Biochemist: A single histidine sits among the strands of this site, with leucines, a phenylalanine and arginines nearby. The target is a phage tail protein from an unclassified Campylobacter, possibly just one domain of it.

Its sequence is: MATQRVKNISYLARVELDLSEAEVSGDIFIIPSGAEILALNVEVAEAGDAGLKIDLGLNDSAEFFANDLTIDILGNHASSVVTTSTKESLINYTLSTNATQGKLIFRLHYFLPSEILAEY

The 88-residue minibinder starts as: DNYNYKIINIIMAGGVLSVFFKNKDGEDGLLAIFFYDDDTYMAVNPSAEMPEPEYYEITLDKTYEEYKNDYELAIELVEELFEEYGIV

What kind of evidence do we have?

Structural biologist: All the structures and binding effects are computed predictions, and none is a measurement. Every mutation is in the binder, and each trial is compared with the parent sequence, the best design up to that point.

Biochemist: The first trial is Ile8Asp, on the binder's first strand, where isoleucine rests against target Arg107. What happens?

Structural biologist: It is predicted to bind more weakly, so Ile8 stays. Aspartate forms a salt bridge with target Arg107 and touches Asn76, but it also lies near the target's Glu43. Repulsion there may outweigh the new charge pair.

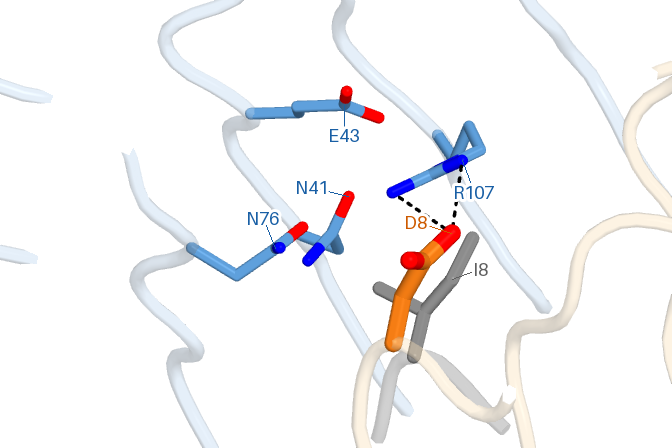
Ile8Asp near target Glu43, Asn76 and Arg107, with the old side chain gray, the new one orange and target residues blue. In every panel, a dashed line is a polar contact in that particular model; the description keeps to bonds found in a majority of the models.

Biochemist: What about Gly29Asp, on the third strand? The glycine only grazes target Leu12.

Structural biologist: It ranks far better and becomes the parent sequence. Aspartate hardly reaches Leu12 either, so its own contacts don't explain the gain. Elsewhere, binder Ile8 gains a backbone hydrogen bond to target Asn76, and binder Asp39 pairs with target Arg5. Replacing a flexible glycine may steady the strand.

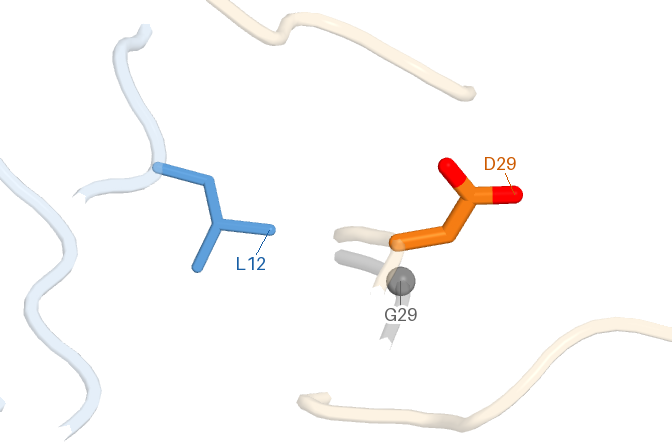
Gly29Asp beside target Leu12.

Biochemist: Next is Lys22Glu/Asp28Glu/Tyr36Asp. Lys22 sits near the like charges of target Arg14 and Arg107, while Asp28 forms salt bridges with both. Tyr36 touches target Arg5 and hydrogen-bonds to Asn8.

Structural biologist: The combination is predicted to be severely damaging and is dropped. No reliable bound arrangement emerges. Acids near arginines look attractive, but lengthening Asp28 could disturb its pairing, and Asp36 gives up a ring. The effects can't be separated.

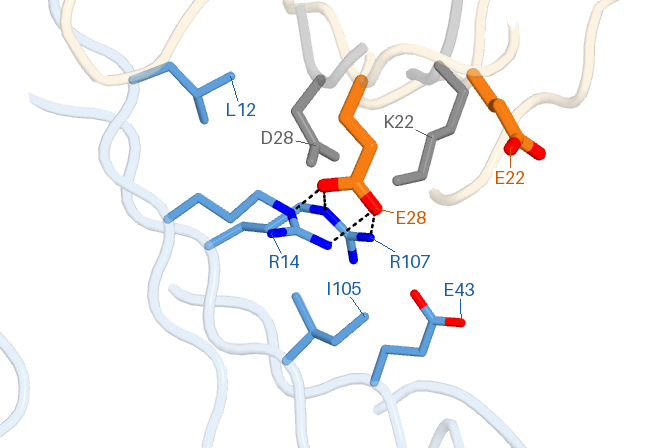
Asp28Glu and Lys22Glu near target Arg14, Glu43 and Arg107.

Biochemist: And Ala13Gly/Phe20Asn/Tyr55Lys? Ala13 meets target Ser80, and Tyr55 meets target Lys7 and the Asn8 backbone. Phe20, on the second strand, lies against target Leu12, Ala39, Asn41, Arg107, Leu108 and His109.

Structural biologist: That ranks far worse, with no dependable model of the complex, and the parent sequence stands. Losing the central phenylalanine is a plausible cause, though putting a lysine near target Lys7 could also hurt.

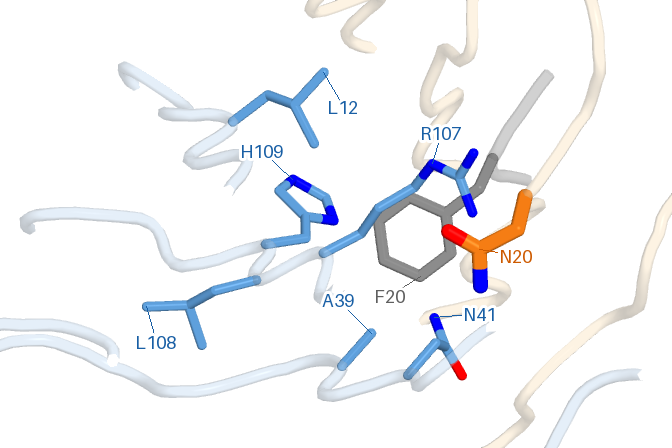
Phe20Asn among target Leu12, Ala39, Asn41, Arg107, Leu108 and His109.

Biochemist: How does Met12Pro/Asp29Ala/Tyr55Phe fare? Met12 and Asp29 just brush target Ser80 and Leu12, respectively, and Tyr55 still touches target Lys7 and hydrogen-bonds to the Asn8 backbone.

Structural biologist: It is predicted to bind more tightly, and all three carry forward. Pro12 and Ala29 remain marginal contacts, while Phe55 loses the hydrogen bond and only skims target Arg5 and Val6. Binder Ile11 gains contact with target Asn41, and binder Ala48 with target Leu12. No single mutation earns the credit, but position 29 apparently doesn't need a charge.

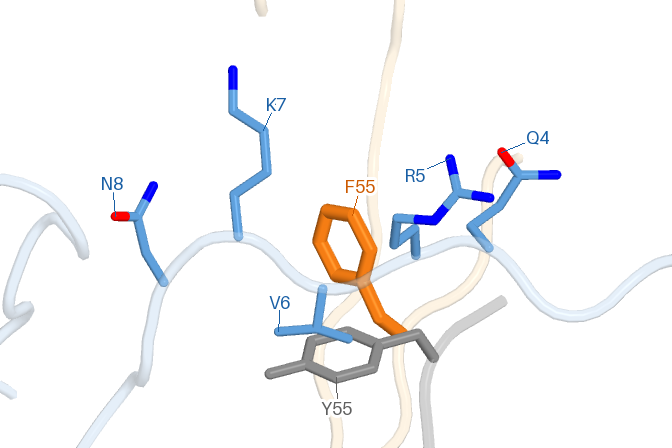
Tyr55Phe beside target Arg5, Val6, Lys7 and Asn8.

Biochemist: Leu30, on the third strand, nestles against target Leu12 and His109. What does Leu30Tyr do?

Structural biologist: The prediction is much weaker binding, so leucine stays. The binder can no longer be placed with confidence. A rigid ring with a hydroxyl is probably too bulky for the space leucine fills.

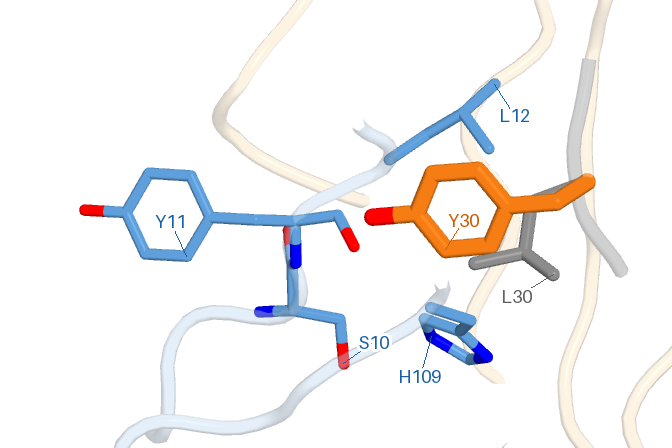
Leu30Tyr near target Ser10, Leu12 and His109.

Biochemist: And Ile11Thr? This first-strand isoleucine covers target Ala39, Asn41, Ala78 and Ser80.

Structural biologist: It ranks far worse and is set aside. Threonine keeps only Ala39 and Ser80, and the hydrogen bonds from binder Ile8 to target Asn76 and binder Asn9 to target Asn41 disappear. The larger nonpolar side chain seems to seat this whole stretch of strand.

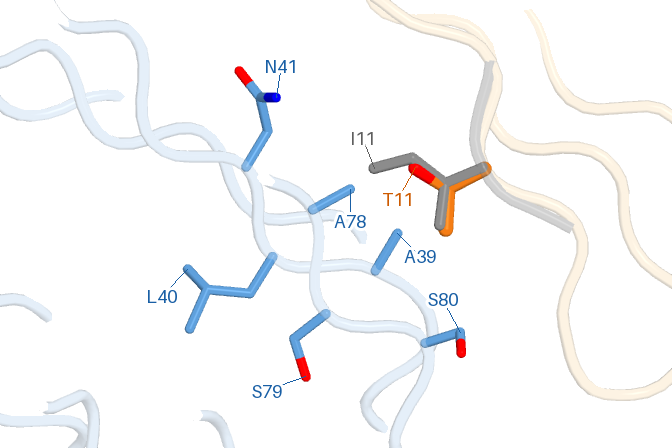
Ile11Thr near target Ala39, Asn41, Ala78 and Ser80.

Biochemist: Now Pro12Met/Ser18Thr/Thr40Ser. Pro12 scarcely touches target Ser80, Ser18 hydrogen-bonds to target His109, and Thr40 is in a loop with no lasting target contact.

Structural biologist: This one ranks worse, leaving the parent sequence unchanged. Thr18 keeps the hydrogen bond and adds contact with target Ala39, but binder Ile11 loses target Asn41. That contact appeared in the trial that introduced Pro12, so the proline may help shape the strand. Crowding from threonine's methyl group is also possible.

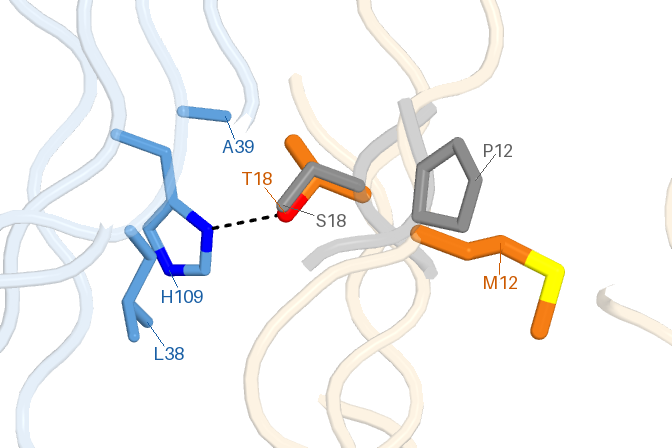
Ser18Thr and Pro12Met, with target Leu38, Ala39 and His109.

Biochemist: What of Asp28Met/Leu30Phe/Phe55Arg? Asp28 pairs with target Arg14 and Arg107, Leu30 meets target Leu12 and His109, and Phe55 skims target Arg5 and Val6.

Structural biologist: It is predicted to be very damaging, gives no trustworthy complex and isn't kept. Methionine can't form the salt bridges, and Arg55 adds positive charge near a basic loop. A ring at position 30 may again be too large, but nothing isolates it here.

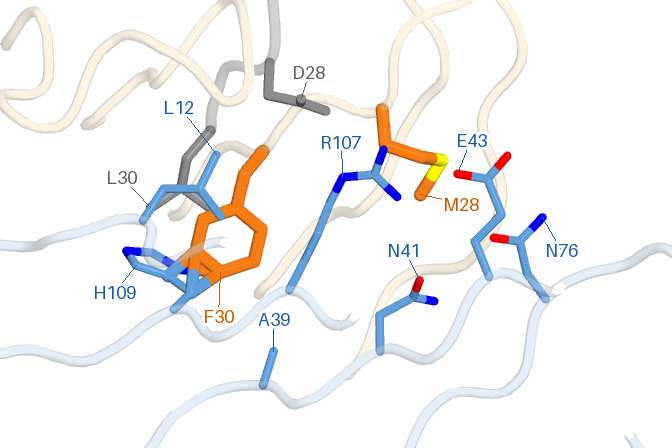
Leu30Phe and Asp28Met near target Leu12, Arg107 and His109.

Biochemist: Phe34, on the third strand, leans on target Phe111. How about Phe34Trp?

Structural biologist: That is predicted to be advantageous, and it joins the parent sequence. Tryptophan keeps Phe111, reaches target Asn8 and Leu38, and hydrogen-bonds to Ser10. Binder Tyr36 and Asp39 also settle against target Arg5, and binder Tyr41 against target Lys7. The broader ring appears to fill space that phenylalanine leaves open.

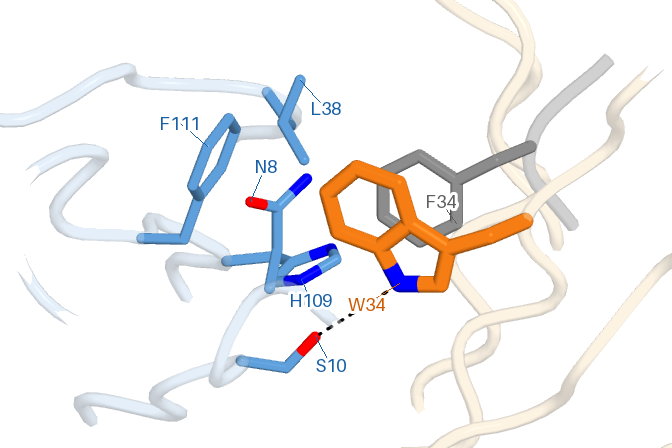
Phe34Trp among target Asn8, Ser10, Leu38 and Phe111.

Biochemist: Then Asn9Phe/Ile11Met/Tyr36Leu. Asn9 hydrogen-bonds to target Asn41, Ile11 covers the patch around target Ala39 and Ala78, and Tyr36 lies on target Arg5.

Structural biologist: Binding is predicted to be far weaker, with no convincing placement, so none is retained. Phenylalanine can't supply asparagine's side-chain hydrogen bond, and methionine lacks isoleucine's branched shape. Either could unsettle the first strand, and Leu36 may contribute.

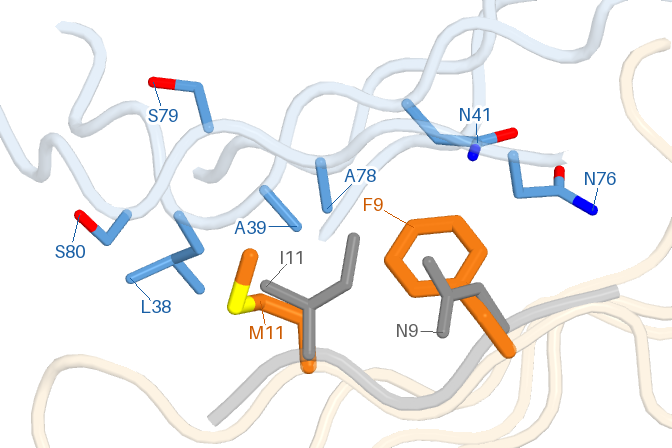
Ile11Met and Asn9Phe near target Ala39, Asn41, Ala78 and Ser80.

Biochemist: What about Glu72Asp, in the binder's second helix? The glutamate makes no persistent contact with the target.

Structural biologist: It is predicted to be tolerated, ranking about the same, and Glu72 stays. Aspartate keeps the charge and is likewise out of contact, which probably explains the indifference.

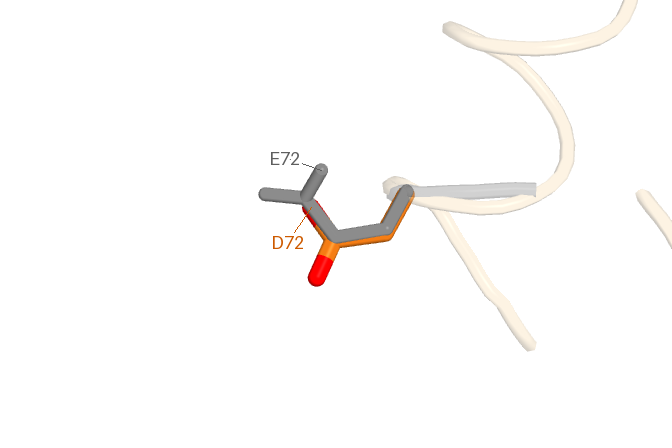
Glu72Asp, with no target residue close enough to be drawn.

Biochemist: And Tyr36Gln/Ala43Asp/Pro51Gly? Tyr36 rests on target Arg5, Ala43 grazes target Ser10, and Pro51 grazes target Ser10 and Tyr11.

Structural biologist: The ranking is essentially unchanged, and so is the parent sequence. Asp43 hydrogen-bonds to the side chain and backbone of target Ser10, but binder Trp34 loses its own bond to that serine. Gln36 only brushes target Val6, and Gly51 is out of touch. Gains and losses may cancel.

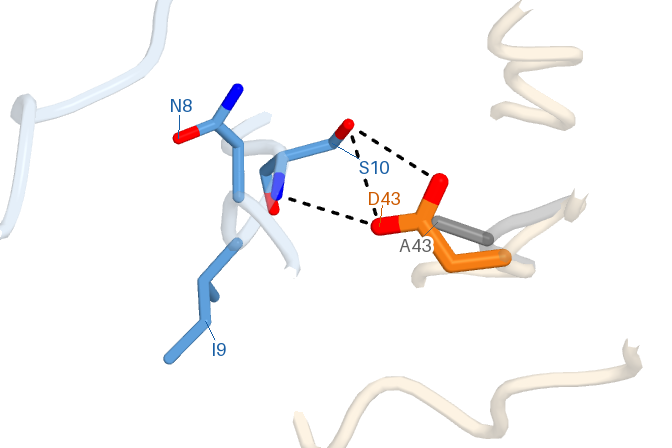
Ala43Asp beside target Asn8, Ile9 and Ser10.

Biochemist: How does Ala13Gln/Phe20Glu/Pro53Thr do? Ala13 touches target Ser80, Phe20 fills the patch around target His109, and Pro53 sits against target Ile9.

Structural biologist: It ranks much worse and is discarded, with the bound arrangement left uncertain. Glutamate at position 20 would bury a charge against largely nonpolar surface, a cost that nearby target Arg107 may not repay. Glutamine could also crowd the spot that Ala13 occupies.

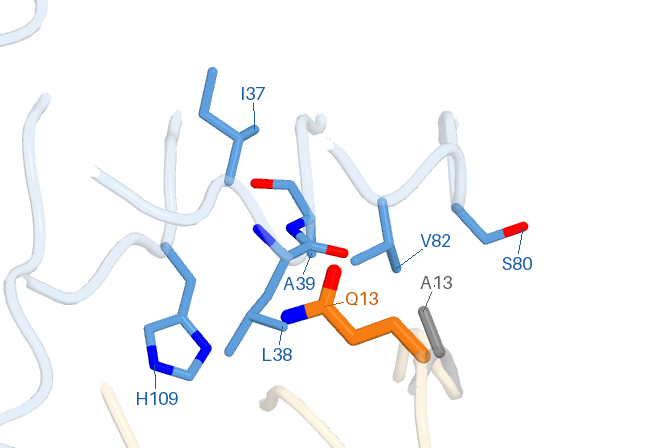
Ala13Gln, laid onto the parent sequence's pose, near target Leu38, Ala39, Ser80 and Val82.

Biochemist: Next comes Thr40Ser/Asn45Arg/Pro46Ala. Asn45, on the fourth strand, hydrogen-bonds to the backbone of target Ser10, and the other two have no regular contact.

Structural biologist: The set is predicted to bind more tightly and becomes the parent sequence. Arg45 keeps the backbone bond and lies against target Tyr11, while Ser40 and Ala46 stay out of contact. Binder Leu30 now touches target Ser10, though Trp34 loses its hydrogen bond there. Arginine's long side chain against an aromatic ring is a plausible benefit, but it isn't tested alone.

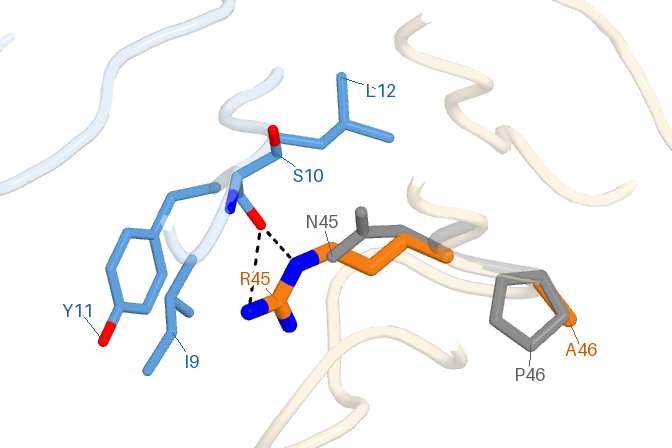
Asn45Arg and Pro46Ala near target Ser10, Tyr11 and Leu12.

Biochemist: What about Ser18Asn/Tyr41Val/Ala48Phe? Ser18 bonds to target His109, Tyr41 lies on target Arg5 and Lys7 and bonds to the Asn8 backbone, and Ala48 touches target Leu12.

Structural biologist: It ranks far worse and isn't adopted. Asn18 keeps the His109 bond and reaches target Ala39, but Val41 loses contact and Phe48 only skims target Leu12, Ala13 and Arg14. The binder's first strand also loses contacts with target Asn41, Asn76 and Ser80. Larger side chains at 18 and 48 may push the binder out of position while valine gives up the loop.

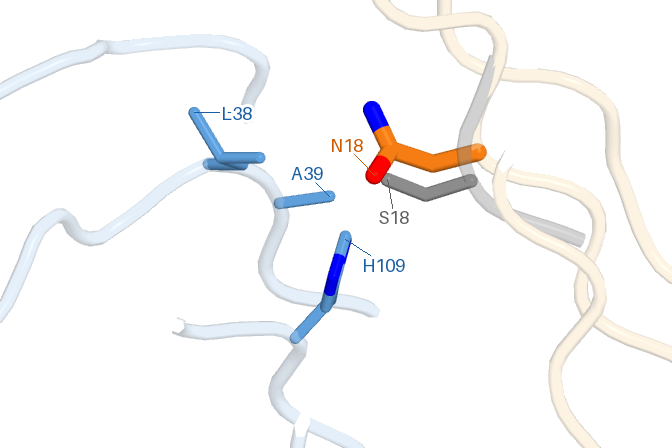
Ser18Asn near target Leu38, Ala39 and His109.

Biochemist: And Phe20Ser/Asp39Asn/Tyr41Gln? Phe20 occupies the central patch, Asp39 forms a salt bridge with target Arg5, and Tyr41 holds the target loop from Arg5 to Asn8.

Structural biologist: These are predicted to be highly damaging together, and the parent sequence remains. No credible complex emerges. Serine would leave a cavity in the middle, while the other mutations remove a charge pair and a ring at the edge.

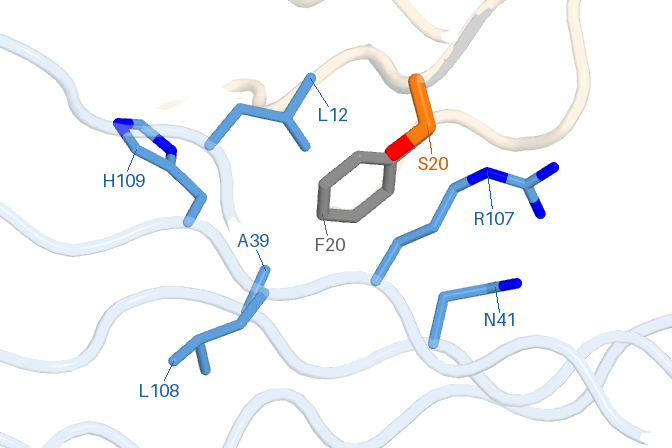
Phe20Ser, laid onto the parent sequence's pose, among target Leu12, Ala39, Arg107 and His109.

Biochemist: What does Phe20Asn/Tyr41His/Phe55Trp do? Phe20 and Tyr41 have those same contacts, and Phe55 by now lies along target Lys7, Asn8 and Ile9.

Structural biologist: Predicted binding is much weaker, with no reliable placement, and the set is dropped. Every polar replacement of Phe20 accompanies a large loss, which suggests that its nonpolar ring matters, although each comes with other mutations.

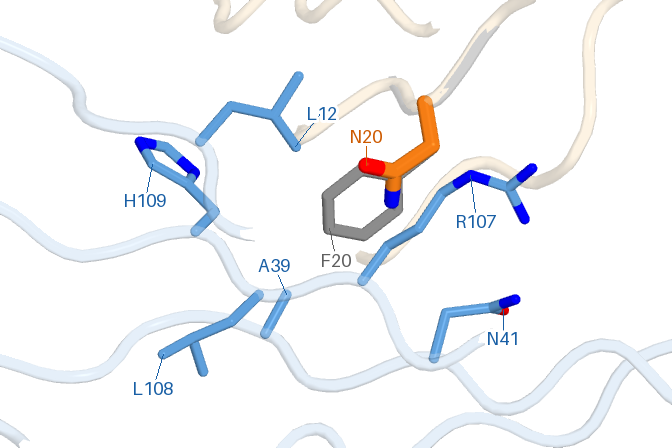
Phe20Asn, laid onto the parent sequence's pose, among target Leu12, Ala39, Arg107 and His109.

Biochemist: Which design is best overall?

Structural biologist: The one carrying Met12Pro/Gly29Ala/Phe34Trp/Thr40Ser/Asn45Arg/Pro46Ala/Tyr55Phe. It ranks far better than the start, and its interface is predicted with confidence.

Its sequence is: DNYNYKIINIIPAGGVLSVFFKNKDGEDALLAIWFYDDDSYMAVRASAEMPEPEFYEITLDKTYEEYKNDYELAIELVEELFEEYGIV

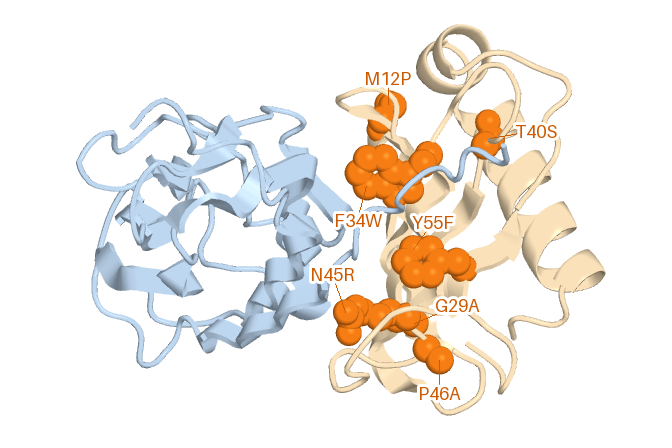
The whole final complex, with the target pale blue, the binder pale orange and side chains that differ from the start as orange spheres.

Biochemist: So what does this target want from a binder?

Structural biologist: The predictions favor well-fitted nonpolar side chains on the binder's strands. That means Ile11 over target Ala39 and Ala78, Leu30 against target Leu12 and His109, Trp34 by target Leu38 and Phe111, and Ile8 against target Arg107. They also favor something other than glycine at position 29.

On evidence from combined mutations, they favor Phe20 at the center, with Ser18 bonding to target His109 and Asn9 to target Asn41. Around the edge, the best design pairs Asp28 with target Arg14 and Arg107 and Asp39 with target Arg5, and sets Tyr41 and Phe55 along the target's Lys7 loop and Arg45 on target Tyr11.

They disfavor aspartate at position 8, threonine at 11, aromatic rings at 30 and, probably, polar residues at 20. An extra salt bridge or hydrogen bond brings no predicted gain in these trials when it adds a repulsion or displaces an existing bond.